User: The target is the Actinomycetes immunity protein Imm1: MTYSIEAYYRHEHDDEPVVLRADDDVDRLVDALLAESFDHTLAALYVTNRPATEQGYPDHDFRVGVNPERKVGGLKFAGTFNGVKGVWYAVGEASQATNVVYEYSGHPEDFPLDSEISLDQVRESVKRFLKDGGERPDSIEWKAWPEEKRVL
The starting binder is a 71-residue minibinder: GYEVRVYVQNPKGIREVDLDSDETVSFPTLYIYVRDLDDPDAEEFSKSYVLFPGDPVSPEEIKEAVAEVLR
How does it sit?

Expert: All structures and binding outcomes here are computed predictions, not assay measurements. Binder strands 1 to 3 cover target Y104 and H107 to E109. Strand 4 runs along target K149 to V151, and the following loop reaches target H60, A78 and K85.

User: Take binder edits S26A, Y31W and E61Q. Loop residue S26 touches target Y57, strand residue Y31 meets target H107 and hydrogen-bonds to E109, and helical E61 touches target L152. Is the predicted effect enhancing, reducing or neutral?

Expert: Neutral, so the start remains the current lead. A26 keeps its contact, while Q61 only grazes L152. W31 lies against target Y104, H107 and P108, bonding to the P108 backbone, which may offset the lost E109 bond.

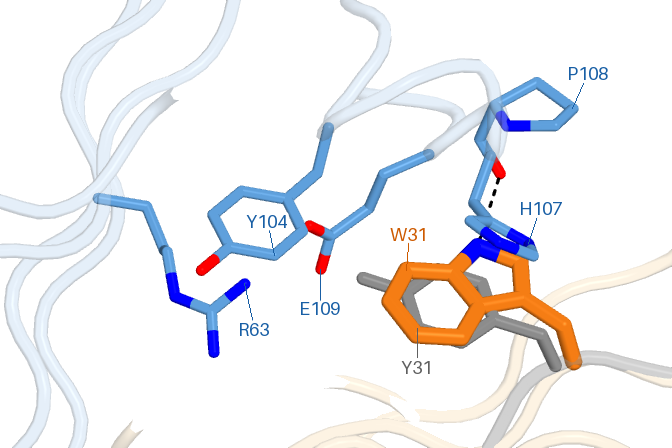
Y31W near target Y104, H107 and P108, with the old side chain gray, the new one orange and target residues blue. Only one of the repeated predictions is pictured each time, with dashes for its possible hydrogen bonds; the text goes by what most predictions agree on, which may be fewer bonds.

User: Loop residue T24 has no steady contact, and P28 in strand 3 touches target D61. Is predicted binding gained or reduced with T24D and P28R?

Expert: Neither; the lead stands. D24 stays unengaged. R28 keeps D61 and hydrogen-bonds to the target's P58 backbone, but binder P53 loses target H60, so the changes may cancel.

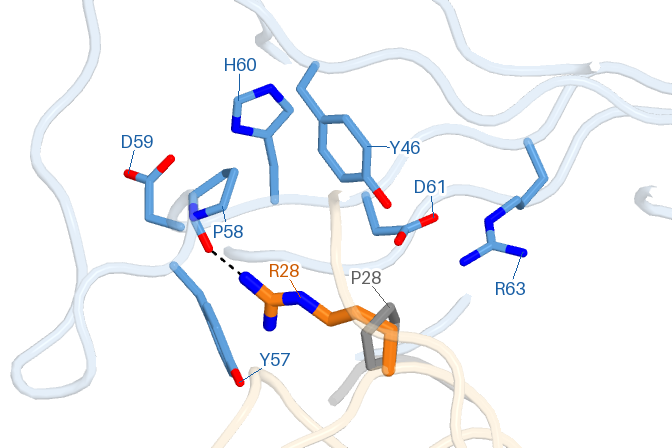
P28R near target P58 and D61.

User: In strand 3, Y31 and Y33 both touch and hydrogen-bond to the target's H107 to E109 stretch. Is predicted binding impaired by Y31V with Y33I?

Expert: Yes, and the pair is dropped. No reliable pose emerges. These aliphatic side chains offer neither rings nor hydroxyls, which may explain it, though the edits cannot be separated.

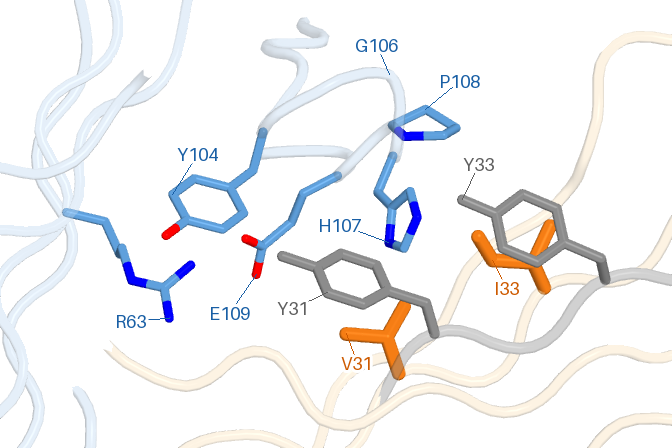
Y31V and Y33I near target H107, P108 and E109.

User: L51 in strand 4 touches target V151. In the next loop, F52 meets target K85 and G86, and P53 meets H60 and A78. Quick check on L51K, F52W and P53E: predicted gain, loss or wash?

Expert: A wash, leaving the lead unchanged. K51 retains V151. W52 spreads across target D59 to D61 and A78, bonding to the G79 backbone. However, E53 makes little contact and binder D55 loses its salt bridge to target K85, plausibly offsetting that.

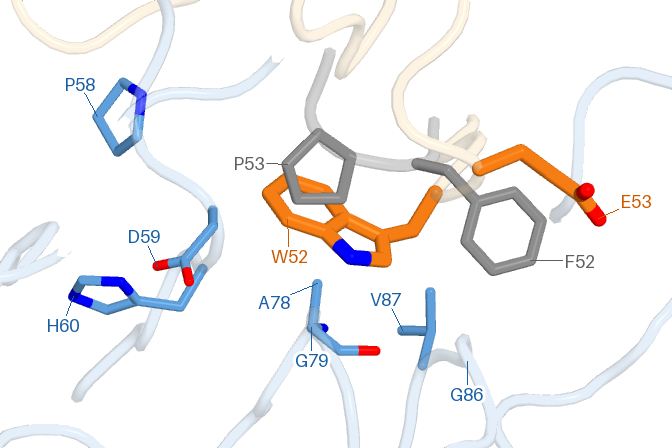
F52W and P53E near target H60, A78 and G79.

User: V50 in strand 4 rests against target K76, V87 and W145 and pairs backbones with K149. Loop residue P56 has no steady partner. How do V50A and P56L affect the predicted favourability of binding?

Expert: It is essentially unaffected, and neither edit is kept. A50 retains only V87 of those three but pairs backbones with both K149 and V151, while L56 reaches target Q55. Backbone pairing may matter more here than valine's bulk.

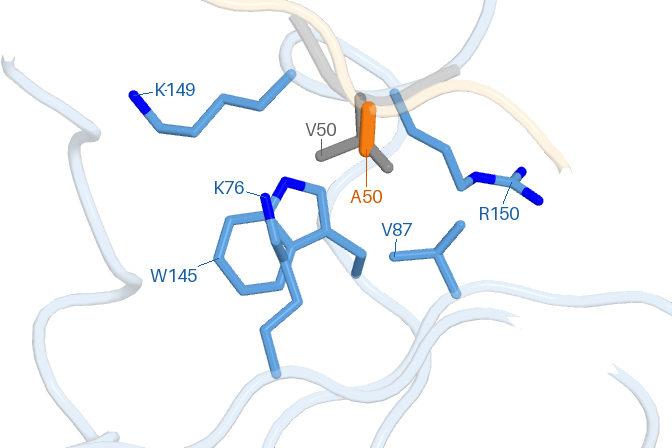
V50A near target V87 and K149.

User: Among the loop prolines, P11 touches target Y46 and P58, and P53 touches H60 and A78. How would you classify P11L with P53V for predicted affinity?

Expert: Neutral, so the lead holds. Both replacements keep those partners, and V53 adds target D59. These nonpolar side chains apparently cover the surfaces about as well as proline.

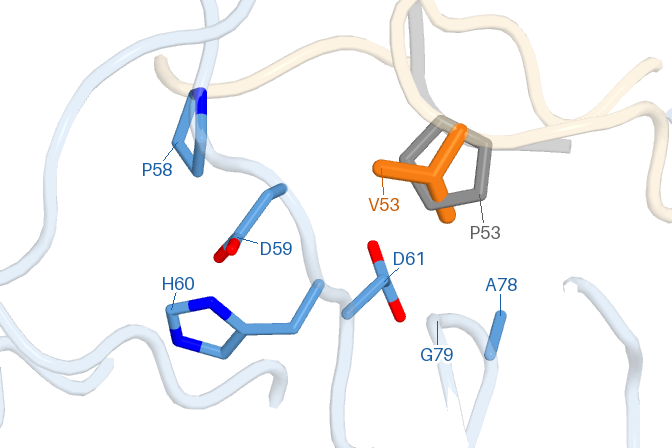
P53V near target D59, H60 and A78.

User: V50 sits against target K76, V87 and W145, and F52 against K85 and G86. Is predicted binding gained or reduced with V50A and F52A?

Expert: Gained, and this candidate becomes the current lead. A50 keeps valine's contacts, A52 only brushes target K85 and V87, and binder P53 gains target G79. Less bulk may let the strand and loop settle better, but neither edit can be credited alone.

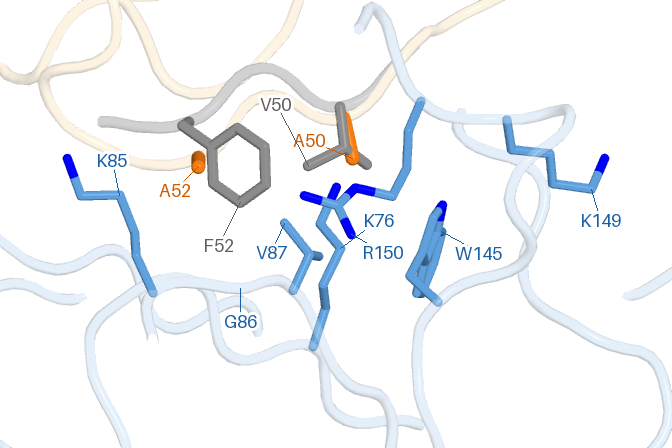
V50A and F52A near target K76, K85 and V87.

User: In this lead, P28 touches target D61 and P56 has no steady contact. Do P28R and P56L impair predicted binding?

Expert: No, they enhance it, and both carry forward. R28 lies against D61, a plausible charge match, and L56 meets target Q55. Binder F27 gains target V151, and binder T29 hydrogen-bonds to target E109. Both edits appeared in neutral candidates, so context seems to matter.

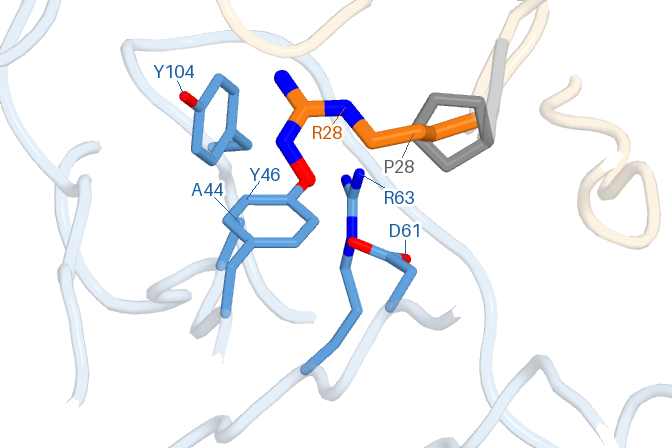
P28R near target D61 and R63.

User: E3 in strand 1 has no steady contact, Y31 meets target H107 and bonds to E109, and L51 now touches target L152. Are E3R, Y31D and L51A a predicted gain, loss or wash?

Expert: A gain, and all three join the lead. R3 stays unengaged, D31 keeps only H107, and A51 makes only faint contacts. Target R150 gains a hydrogen bond with the binder's A50 backbone and a salt bridge with binder D55. Trimming position 51 may make room for this, though that edit is not isolated.

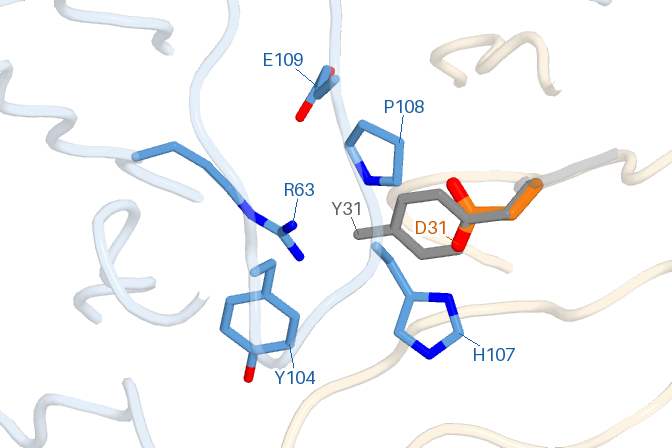
Y31D near target H107 and E109.

User: N10 in strand 1 touches target Y57, and A50's backbone bonds to target K149, R150 and V151. What do N10P and A50D do to the predicted favourability of binding?

Expert: It falls sharply, and the lead stays. P10 leaves Y57 and only grazes target Y46. D50 forms a salt bridge with target K76 but sits near negatively charged E109. That repulsion could hurt, as could proline distorting strand 1.

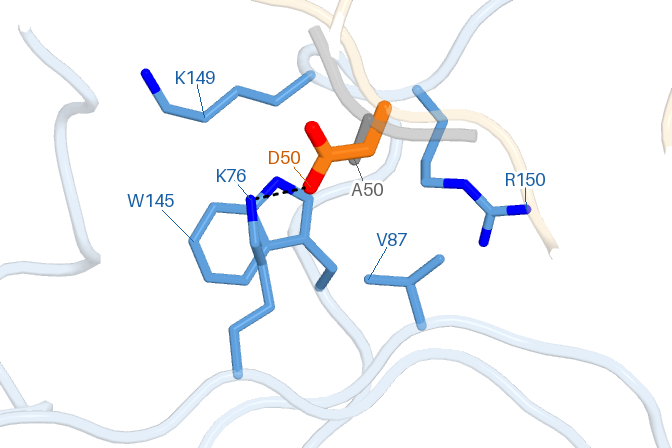
A50D near target K76, V87 and W145.

User: On the strands, N10 touches target Y57, T29 hydrogen-bonds to R63, and S48 touches E109. Are N10D, T29F and S48L predicted to enhance affinity, reduce it or be neutral?

Expert: They reduce it greatly and are discarded. The pose is too uncertain to read. Possibly the larger, greasy side chains at 29 and 48 suit their charged neighbours poorly, but N10D could also contribute.

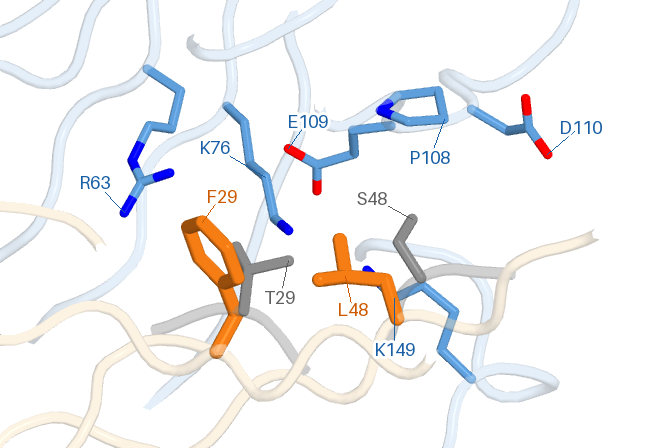
S48L and T29F near target R63 and E109.

User: Y7 in strand 1 rests on target H107, N10 on Y57, and S48 on E109. Is predicted binding gained or reduced with Y7S, N10H and S48E?

Expert: Greatly reduced, so the lead is unchanged. Again there is no dependable pose. Serine removes a ring beside H107, and E48 would put an acid beside E109. Either could matter, as could replacing N10.

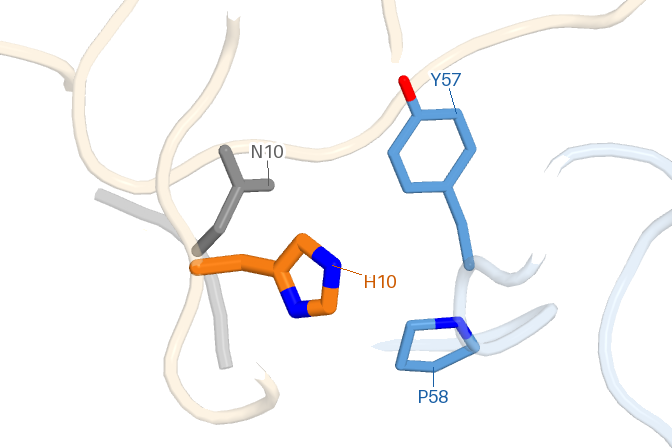
N10H near target Y57 and P58.

User: In the loop after strand 4, G54 skims target T53, Q55 and K85, while L56 touches Q55. Is predicted binding impaired by G54N and L56T?

Expert: Yes, severely, and neither is kept. N54 meets target T53, but T56 hardly reaches Q55, and binder Y49 and V57 lose target V151. The loop may need glycine's flexibility or leucine's reach.

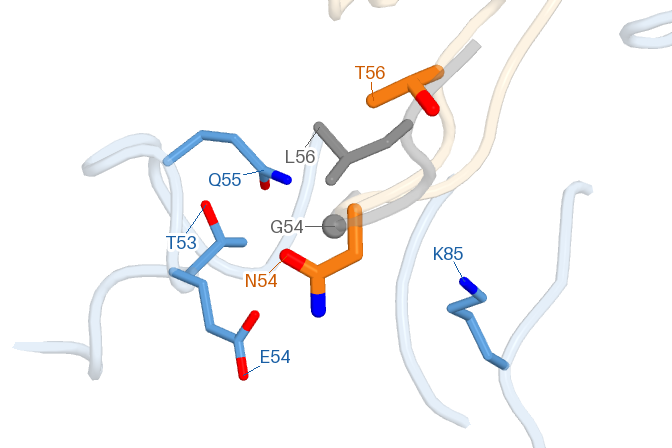
G54N and L56T near target T53 and Q55.

User: I14 in strand 2 touches target Y104 and H107, and Y49 in strand 4 lies along target K149 to V151. Do I14P and Y49M give a predicted gain, loss or wash?

Expert: A large loss, so the lead holds. P14 loses Y104. M49 keeps tyrosine's partners, yet target R150 loses its bonds to binder A50 and D55. Proline may disturb strand 2, and methionine may brace this target segment less well than a ring.

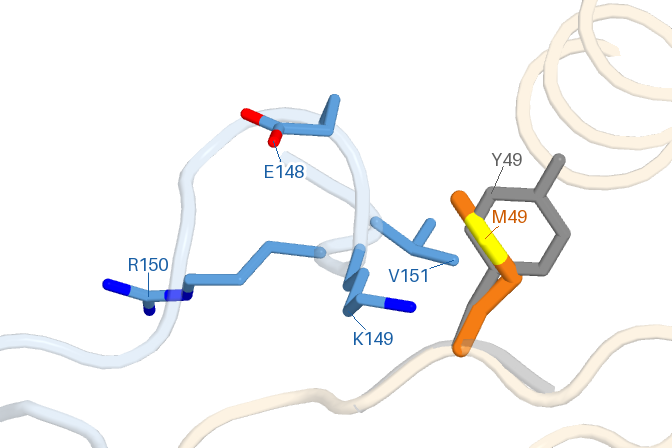
Y49M near target K149, R150 and V151.

User: In the loops, P11 touches target Y46, Y57 and P58, and V57 touches target V151 and L152. How is the predicted favourability of binding affected by P11I and V57S?

Expert: It goes down, and both are dropped. I11 trades target Y57 for Y8. S57 scarcely reaches V151, and binder A50 loses its backbone pairing with that residue. Since leucine at 11 was tolerated earlier, lost hydrophobic cover at 57 seems the likelier cause.

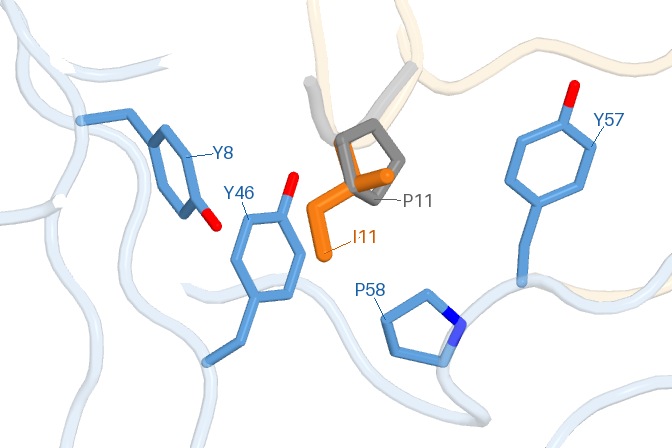
P11I near target Y8, Y46 and P58.

User: Y33 hydrogen-bonds to target H107 and rests against it and P108, while helical E61 skims target V151 and L152. How would you classify Y33E with E61N for predicted affinity?

Expert: Strongly affinity-reducing, so the lead stays. No trustworthy pose results. Losing Y33 seems the likelier cause, since E61 is peripheral and the candidate containing Y33I also fared worse.

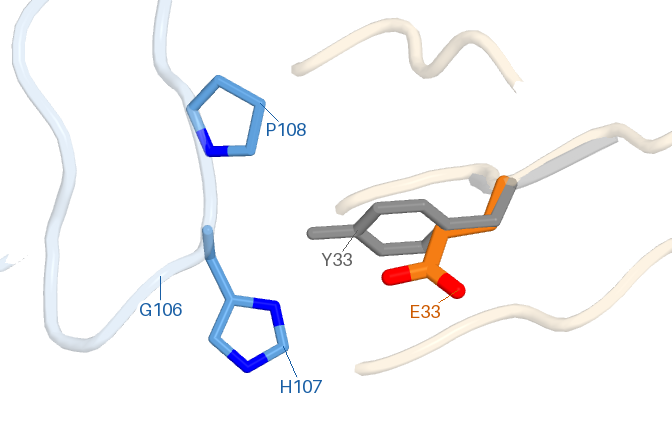
Y33E, laid onto the earlier design's pose, near target H107 and P108.

User: Which design comes out best overall?

Expert: The current lead, carrying E3R, P28R, Y31D, V50A, L51A, F52A and P56L. Its predicted binding is far better than the start's, and its interface is modelled with confidence.

Its sequence is: GYRVRVYVQNPKGIREVDLDSDETVSFRTLDIYVRDLDDPDAEEFSKSYAAAPGDLVSPEEIKEAVAEVLR

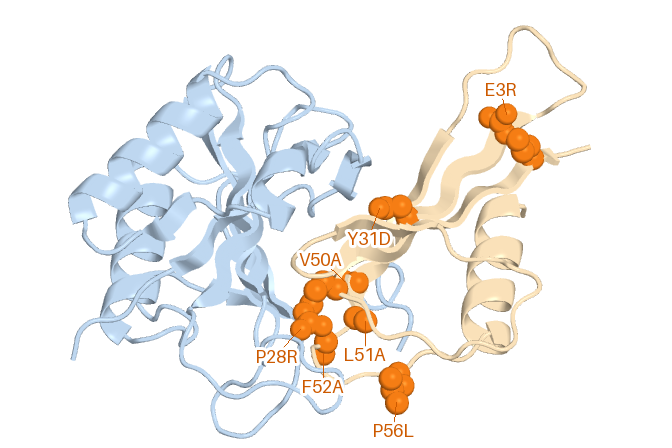
The whole final complex, with the target pale blue, the binder pale orange and side chains that differ from the start as orange spheres.

User: What does this target want from a binder?

Expert: The predictions favor backbone pairing with target K149 to V151 through a small residue at binder position 50, with Y49 and hydrophobic V57 alongside. Alanines at 51 and 52 suit this arrangement, and binder D55 forms salt bridges with target K85 and R150.

Around target Y104, H107 and P108, they favor keeping binder Y7, I14 and especially Y33, while position 31 needs no ring. Binder R28 complements target D61, and binder T29 hydrogen-bonds to target R63. Nonpolar residues suit binder positions 11 and 53, and L56 reaches target Q55.

They disfavor acids at binder positions 48 and 50, bulky hydrophobes at 29 and 48, proline at 14, serine at 57, and replacing N10 or G54. Each warning comes from combined edits, so the individual causes remain inferences.